Substitutions in a nanobody designed against a Mesorhizobium SnoaL-like domain-containing protein

The target was a SnoaL-like domain-containing protein from Mesorhizobium: MGSLDIAKEGYEAFSRGDMAKFMALCDDDIEWIYYGSVPWAGSFRGQGEVMRFFGILAGAVEIRAFGPDEFIVSEDDVAVTGRTSAQIRSSGAPYENRWAHFMKMRNGKLARFIGYDTTPLTA

The starting nanobody, numbered sequentially along the chain like the target, was: QVQLVETGGGLVQTGGSLRLSCKASGRTYLNPAMGWFRQAPGKERDFVAKISWSGDSITYADSVKGRFTISRDNASNMVYLLMNNLKPEDTAVYYCAAGNPFFIDLTTEERYGYWGQGTQVTVSS

Folding the sequences together gives this model.
Amino acid sequence: MGSLDIAKEGYEAFSRGDMAKFMALCDDDIEWIYYGSVPWAGSFRGQGEVMRFFGILAGAVEIRAFGPDEFIVSEDDVAVTGRTSAQIRSSGAPYENRWAHFMKMRNGKLARFIGYDTTPLTA
Amino acid sequence: QVQLVETGGGLVQTGGSLRLSCKASGRTYLNPAMGWFRQAPGKERDFVAKISWSGDSITYADSVKGRFTISRDNASNMVYLLMNNLKPEDTAVYYCAAGNPFFIDLTTEERYGYWGQGTQVTVSS
Repeated sequence: MGSLDIAKEGYEAFSRGDMAKFMALCDDDIEWIYYGSVPWAGSFRGQGEVMRFFGILAGAVEIRAFGPDEFIVSEDDVAVTGRTSAQIRSSGAPYENRWAHFMKMRNGKLARFIGYDTTPLTA
Repeated sequence: QVQLVETGGGLVQTGGSLRLSCKASGRTYLNPAMGWFRQAPGKERDFVAKISWSGDSITYADSVKGRFTISRDNASNMVYLLMNNLKPEDTAVYYCAAGNPFFIDLTTEERYGYWGQGTQVTVSS
């Protein structure tokens, strides 16, 4: 399975809520780093901490539309740009975000994920 | 992996009631919303009802609103569908499903990552 296929499967698993499949694509010692003025920003090491990242995300927003726009692939590296349309759970206000994700594959697994969100979210 | 098992199906007369149960077991990574879908013979699988983890957000298909009630007991990992005033049109295989915790719209099957094997409900005229 190529690097692009792994990345696409990850987005598809996320979109249907199959987190067991998502975690199976991840290395046991995955590095997950997320930048932005958002509650889910931080550094997360290993699958347990990555699930904590997703818990923070799910607790903060409800997604209306999510998806990658463009993929750039070079051997083991995948860069993806995309969009999220959501609402903030605490207020119902719209949250419209453009993001970039950078993935490094190792041994057929996602070994490092670095994400950037452009839209701040204040509580 | 999450496993979902439905029970409580069977044969019932028009106007009758049934309560379906869904037991969730296995590792869950997040607190999922839960849904019920049904598939009548020769038809696609249709949305019936969903309930959020907290129970605060409940949605019903128009065809069952007022007759069906979804509930959950998180301590026992159970989800229920109480079906009252059943009609022959309600005859279907009913499926329990675990939904995407990230998305607001959970009325379509592509937002559900885990599915039970289904339980038959037959409503006689």

All structures and binding changes described here came from computational prediction, not from experiment.

For binding to the target, Y29F was predicted to be detrimental. Y29, in the binder's CDR1, had rested against the target's M19, A20, M23 and M51, and with phenylalanine there the model found no reliable binding arrangement. Losing a hydroxyl would seem harmless beside such nonpolar residues, so the contacts did not explain the result. The starting design remained the template, the best design so far and the basis for the next variant.

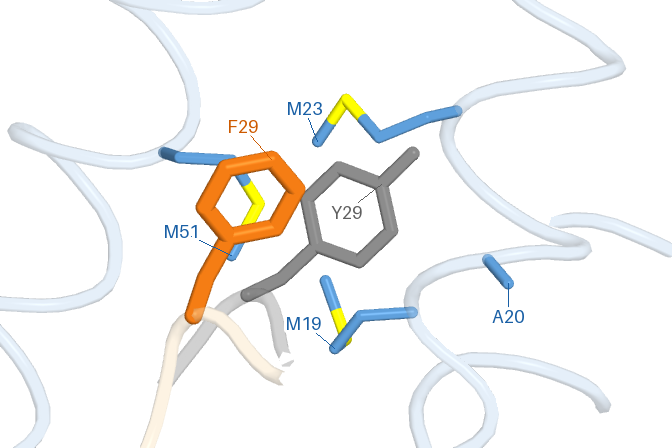
Y29F beside target M19, A20, M23 and M51, with the old side chain in gray, the new one in orange and the target's residues in blue. The close-ups each come from a single predicted structure, whose polar contacts are dashed; a bond that most other predictions lack is treated as absent in the text.

Introducing N100T into the binder increased its predicted affinity for the target. N100, in CDR3, had hydrogen-bonded to the backbone of target F14 and S15 and lain against R16 and G17, whereas threonine only packed against S15 and R16. Elsewhere, the backbone of binder P101 gained a hydrogen bond to target R89, binder F103 reached target F14, and binder R111 moved its hydrogen bond from the backbone of target S15 to the side chain. Binder Y29 lost touch with target M23. The benefit may therefore have come from a resettling of the loop. This variant became the template.

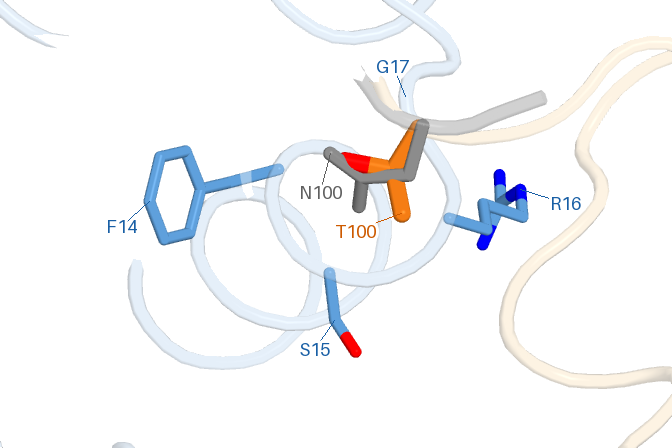
N100T beside target F14, S15, R16 and G17.

Per the model, F102M/Y114R probably lowered affinity by a large margin. In CDR3, F102 had sat among the target's F14, M19, F54 and A58 while its backbone hydrogen-bonded to that of target I63, and Y114 had packed against and hydrogen-bonded to target D18. The variant could not be placed reliably. Flexible methionine may have filled the hydrophobic patch less well than a ring, although the two substitutions could not be judged separately.

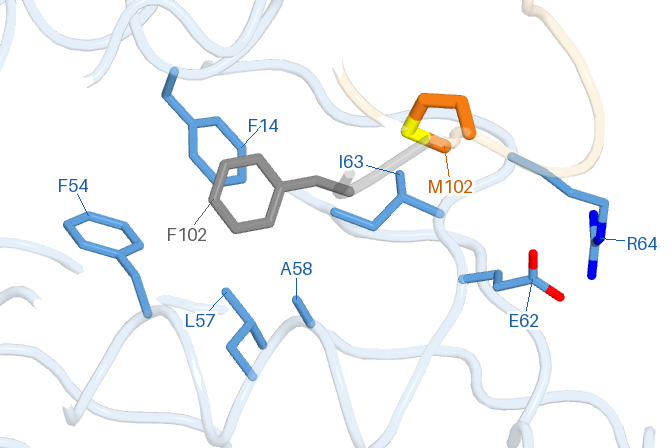
F102M, laid onto the template's pose, with target F14, F54, L57, A58 and I63.

Relative to the template, the I104L variant reduced predicted binding. I104, in CDR3, had packed against the target's E62, I63, R64 and Q87, all strand residues. Leucine kept the backbone hydrogen bond to I63 and still touched E62 and R64, but no longer packed against I63 or Q87. Moving the side chain's branch one carbon outward apparently loosened the fit in this particular template, so isoleucine stayed.

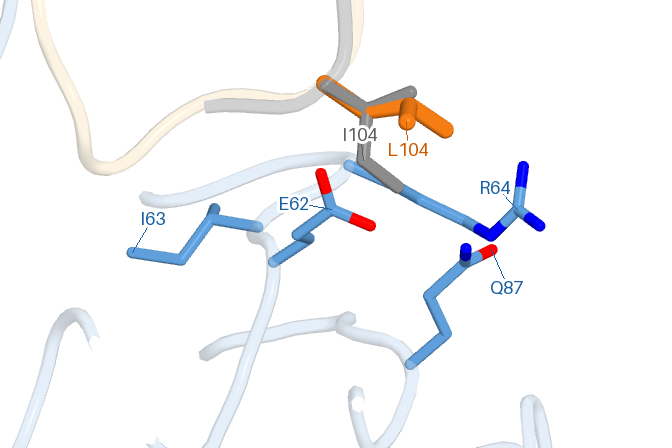
I104L beside target E62, I63, R64 and Q87.

The modelled effect of P101A/F103L/I104V/Y114K was to weaken binding greatly. In the template's CDR3, P101 had made its backbone hydrogen bond to target R89, F103 had lain against target F14, S15, I63 and F66, I104 had covered the strand residues, and Y114 had engaged target D18. No dependable complex emerged. Removing proline's rigidity while shrinking two hydrophobic side chains could have left the loop both floppier and less complementary, but no single substitution could be blamed.

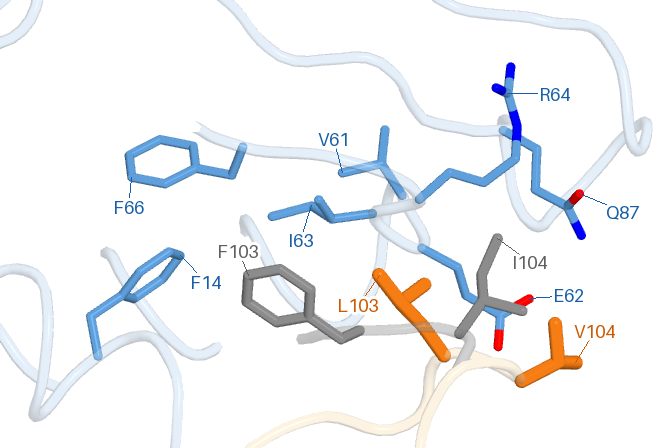
F103L and I104V, laid onto the template's pose, with target F14, E62, I63, R64, F66 and Q87.

F103Y/I104T was predicted to be strongly detrimental to binding. Each substitution put a hydroxyl where the binder had packed a nonpolar side chain, F103 against target F14, S15, I63 and F66, and I104 against target E62, I63, R64 and Q87. The model could not settle on a position for the variant. Burying a hydroxyl without a hydrogen-bond partner is costly, which may have mattered at either site.

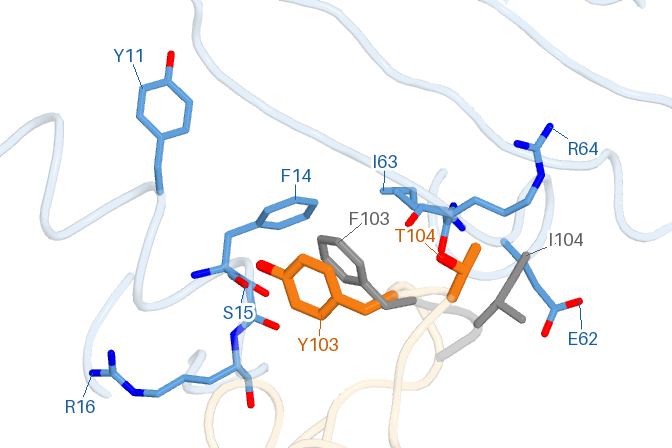
F103Y and I104T, laid onto the template's pose, with target Y11, F14, S15, E62, I63 and R64.

Introducing G113A left the predicted affinity essentially unchanged. Alanine kept this CDR3 position's backbone hydrogen bond to the backbone of target R16 and added packing against target R16 and D18. Binder L30 also reached target M19, while binder Y114 stopped packing against D18. There seemed to be room for a methyl group, with gains and losses roughly cancelling. The template kept its glycine.

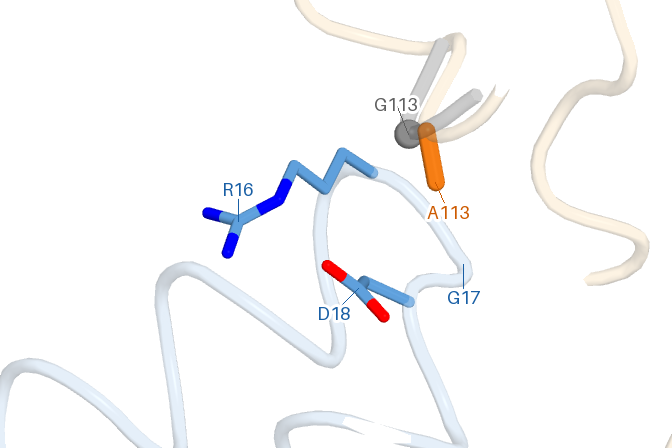
G113A beside target R16, G17 and D18.

According to the model, I104F/G113N probably cut affinity sharply. Both binder positions had formed backbone hydrogen bonds to the target, I104 with I63 and G113 with R16, and the variant yielded no trustworthy complex. Such bonds require the chains to approach closely, so a larger side chain at either position may have held them apart.

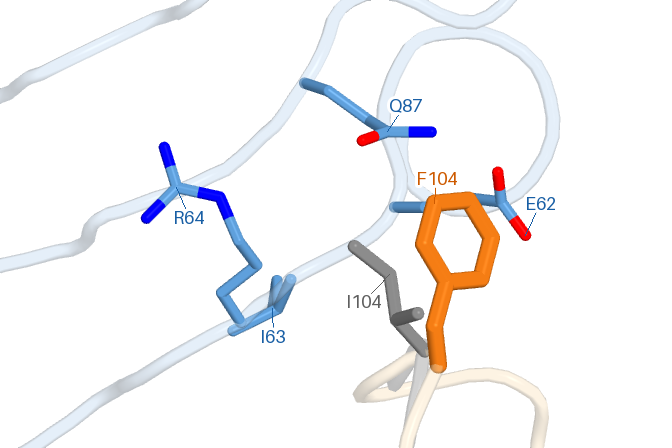
I104F, laid onto the template's pose, with target E62, I63, R64 and Q87.

Compared with the template, the F102L/R111N variant greatly reduced predicted binding. Binder F102 had occupied the patch formed by target F14, M19, F54 and A58, and R111, also in CDR3, had hydrogen-bonded to target S15. The variant's placement was uncertain. Leucine lacks a broad aromatic face and asparagine lacks arginine's reach, and either shortfall could have contributed.

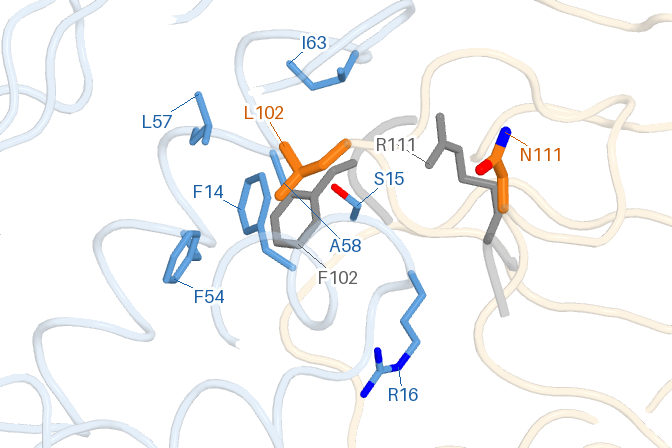
F102L and R111N with target F14, S15, R16, F54, L57, A58 and I63.

G99Y/Y112Q was expected to weaken binding severely. Both CDR3 residues had only grazed target R16, yet the model found no convincing complex once they were replaced. The lost contacts were too slight to explain this. The two residues may instead have supported the loop's shape, since glycine allows tight packing and backbone angles that tyrosine does not.

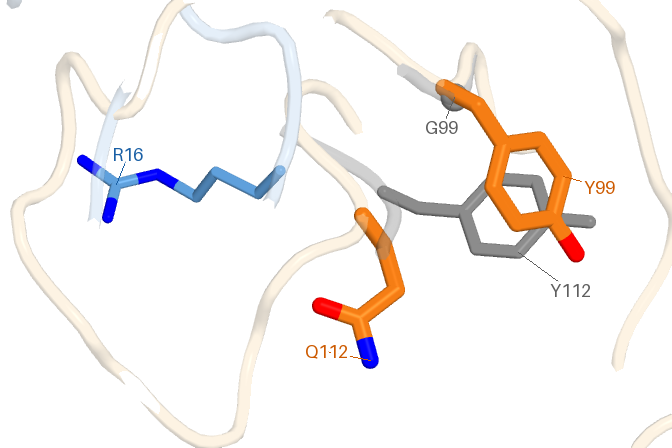
G99Y and Y112Q, laid onto the template's pose, with target R16.

For binding, L30V/T100N/E110Y/G113A was predicted to be highly beneficial. Binder E110, in CDR3, had merely brushed target S15 and R16, whereas tyrosine packed against both and hydrogen-bonded to target E12. The restored binder N100 again bonded to the backbone of target F14 and S15 and lay against R16 and G17. Binder A113 touched target D18 but lacked the backbone bond to R16. In CDR1, L30 had packed against target M51 and F54, while the smaller valine only skimmed M19, F54 and A58.

Around these sites, binder Y29 regained target M23, binder F102 reached target L57, and binder R111 returned to the backbone of target S15. Binder P101 lost its bond to target R89, and binder Y114 its packing against D18. Tyrosine at 110 was a plausible contributor, since it replaced a negative charge near target E12 with a hydrogen-bond donor, but it was never tested alone. The earlier advantage of threonine at 100 did not prevent a much better design with asparagine. All four substitutions entered the template.

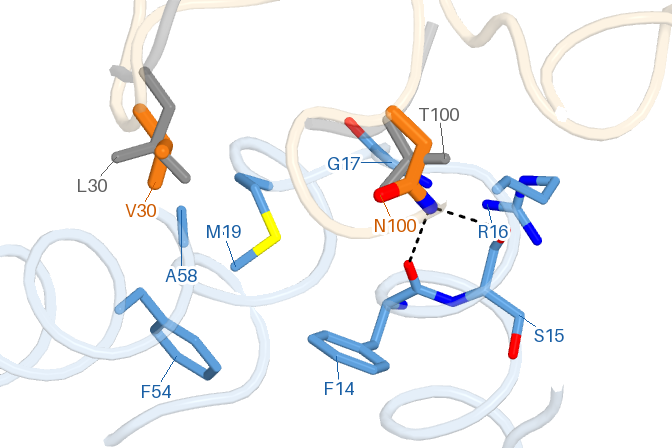
T100N and L30V with target F14, S15, R16, G17, M19, F54 and A58.

Introducing R27M/S57A/F102L/Y110L decreased the predicted affinity drastically. Binder R27 in CDR1 and S57 in CDR2 had made only glancing contact, with target M51 and E62 respectively. By contrast, binder F102 had filled the hydrophobic patch, now including target L57, and binder Y110 had engaged target E12, S15 and R16. No reliable complex was found. Losing the two rings seemed the likelier cause, particularly as leucine could not hydrogen-bond to E12.

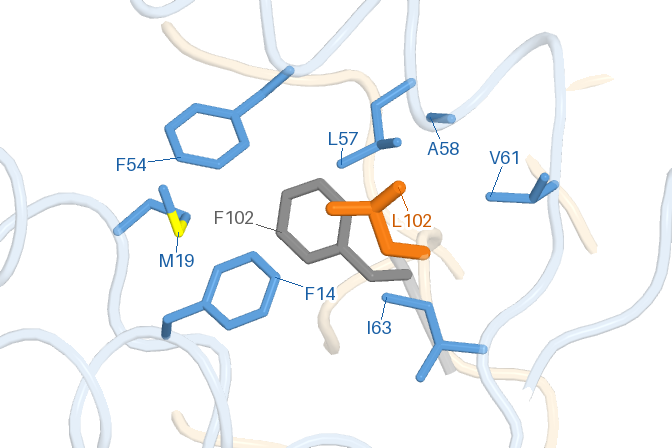
F102L with target F14, M19, F54, L57, A58, V61 and I63.

Per the model, Y110D/Y112Q/A113D/Y114R probably lowered affinity substantially. In the binder, Y110 had bonded to target E12, Y112 had grazed target R16, A113 had packed against target D18, and Y114 had hydrogen-bonded to D18. The variant had no well-defined position on the target. The new aspartates would have sat near acidic E12 and D18, making charge repulsion a reasonable, though unisolated, explanation.

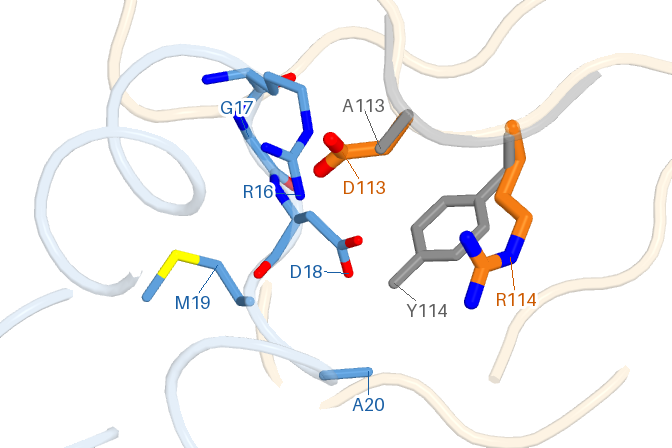
A113D and Y114R, laid onto the template's pose, with target R16, G17, D18, M19 and A20.

Relative to the template, the I104L/Y114H variant improved predicted binding. Binder L104 made the same contacts that isoleucine had in this template, packing against target E62, R64 and Q87 and bonding to the backbone of I63. Binder H114 gave up tyrosine's hydrogen bond to target D18 and made no lasting contact, so the contacts did not account for the gain. I104L alone had been unfavorable in an earlier template, where it lost Q87. Its effect may have depended on the surrounding loop, or histidine may have supplied the benefit. Both substitutions were carried forward.

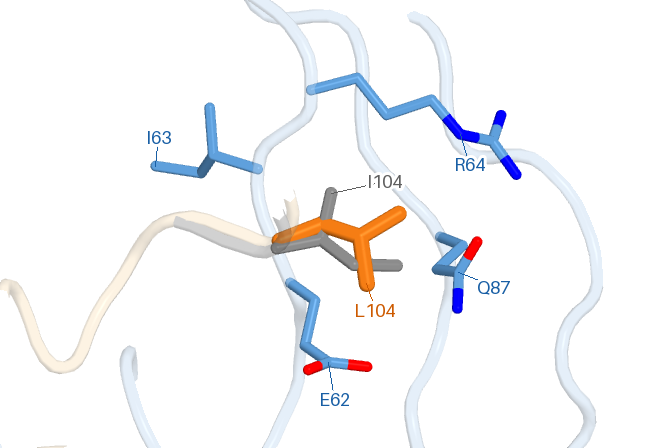
I104L beside target E62, I63, R64 and Q87.

The computed effect of D56Y/F103I was to weaken binding considerably. In this template, D56 in CDR2 had formed a salt bridge with target R89, and binder F103 had packed against target F14, S15, I63 and F66. The model could not place the variant with any certainty. Tyrosine removed the charge pairing and isoleucine offered less surface than the ring, and either could have been costly.

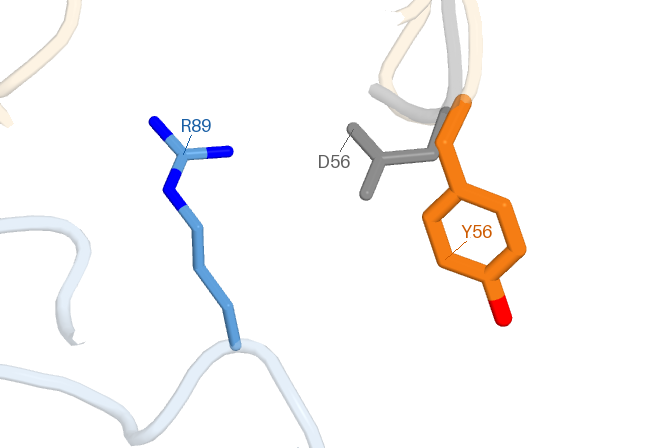
D56Y, laid onto the template's pose, with target R89.

V30Y/S57H/N100L/P101W was predicted to be very detrimental to binding. Binder S57 had hydrogen-bonded to target E62, and binder N100 to the backbone of target F14 and S15. Binder V30 had lightly touched target M19, F54 and A58, and binder P101 had done likewise with target G17, A58 and R89. No credible complex resulted. Leucine's side chain could not form asparagine's bonds, and the bulky rings may have crowded the interface, since light contact need not mean spare room.

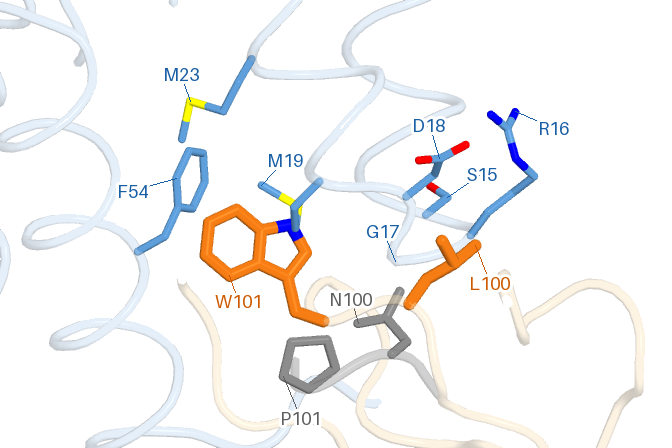
P101W and N100L, laid onto the template's pose, with target S15, R16, G17, D18, M19, M23 and F54.

The best design overall carried L30V/I104L/E110Y/G113A/Y114H, and was predicted to bind far better than the starting nanobody, with a confidently modelled interface.

Its sequence was: QVQLVETGGGLVQTGGSLRLSCKASGRTYVNPAMGWFRQAPGKERDFVAKISWSGDSITYADSVKGRFTISRDNASNMVYLLMNNLKPEDTAVYYCAAGNPFFLDLTTEYRYAHWGQGTQVTVSS

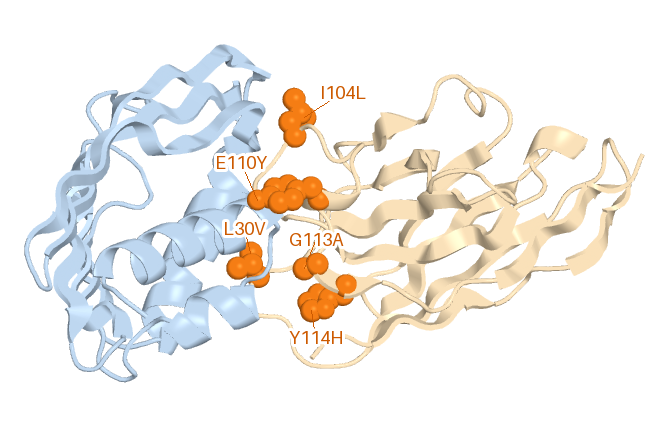
The final complex, with the target in pale blue, the binder in pale orange and the side chains that differ from the start as orange spheres.

For this target, the predictions favored an interface carried mainly by CDR3. Binder F102 covered the target's hydrophobic F14, M19, F54, L57 and A58, and binder F103 lay against target F14, S15, I63 and F66. Every variant that replaced either ring fared much worse, though always alongside other substitutions. Binder position 104 suited isoleucine or leucine, depending on context, and its backbone paired with target I63, as did that of F102.

Around this core, the predictions favored a small polar residue at binder position 100, with Y110 and R111 engaging the target's E12, S15 and R16, and glycine or alanine at 113. Outside CDR3, they favored binder Y29 against the target's methionines, and the best design paired binder D56 with target R89 and binder S57 with target E62. The hydrogen bond from binder position 114 to target D18 appeared dispensable. The changes to avoid were Y29F and, judging from combined substitutions, hydroxyls at binder positions 103 and 104, bulky residues at 99 to 101, and acidic side chains facing target E12 and D18.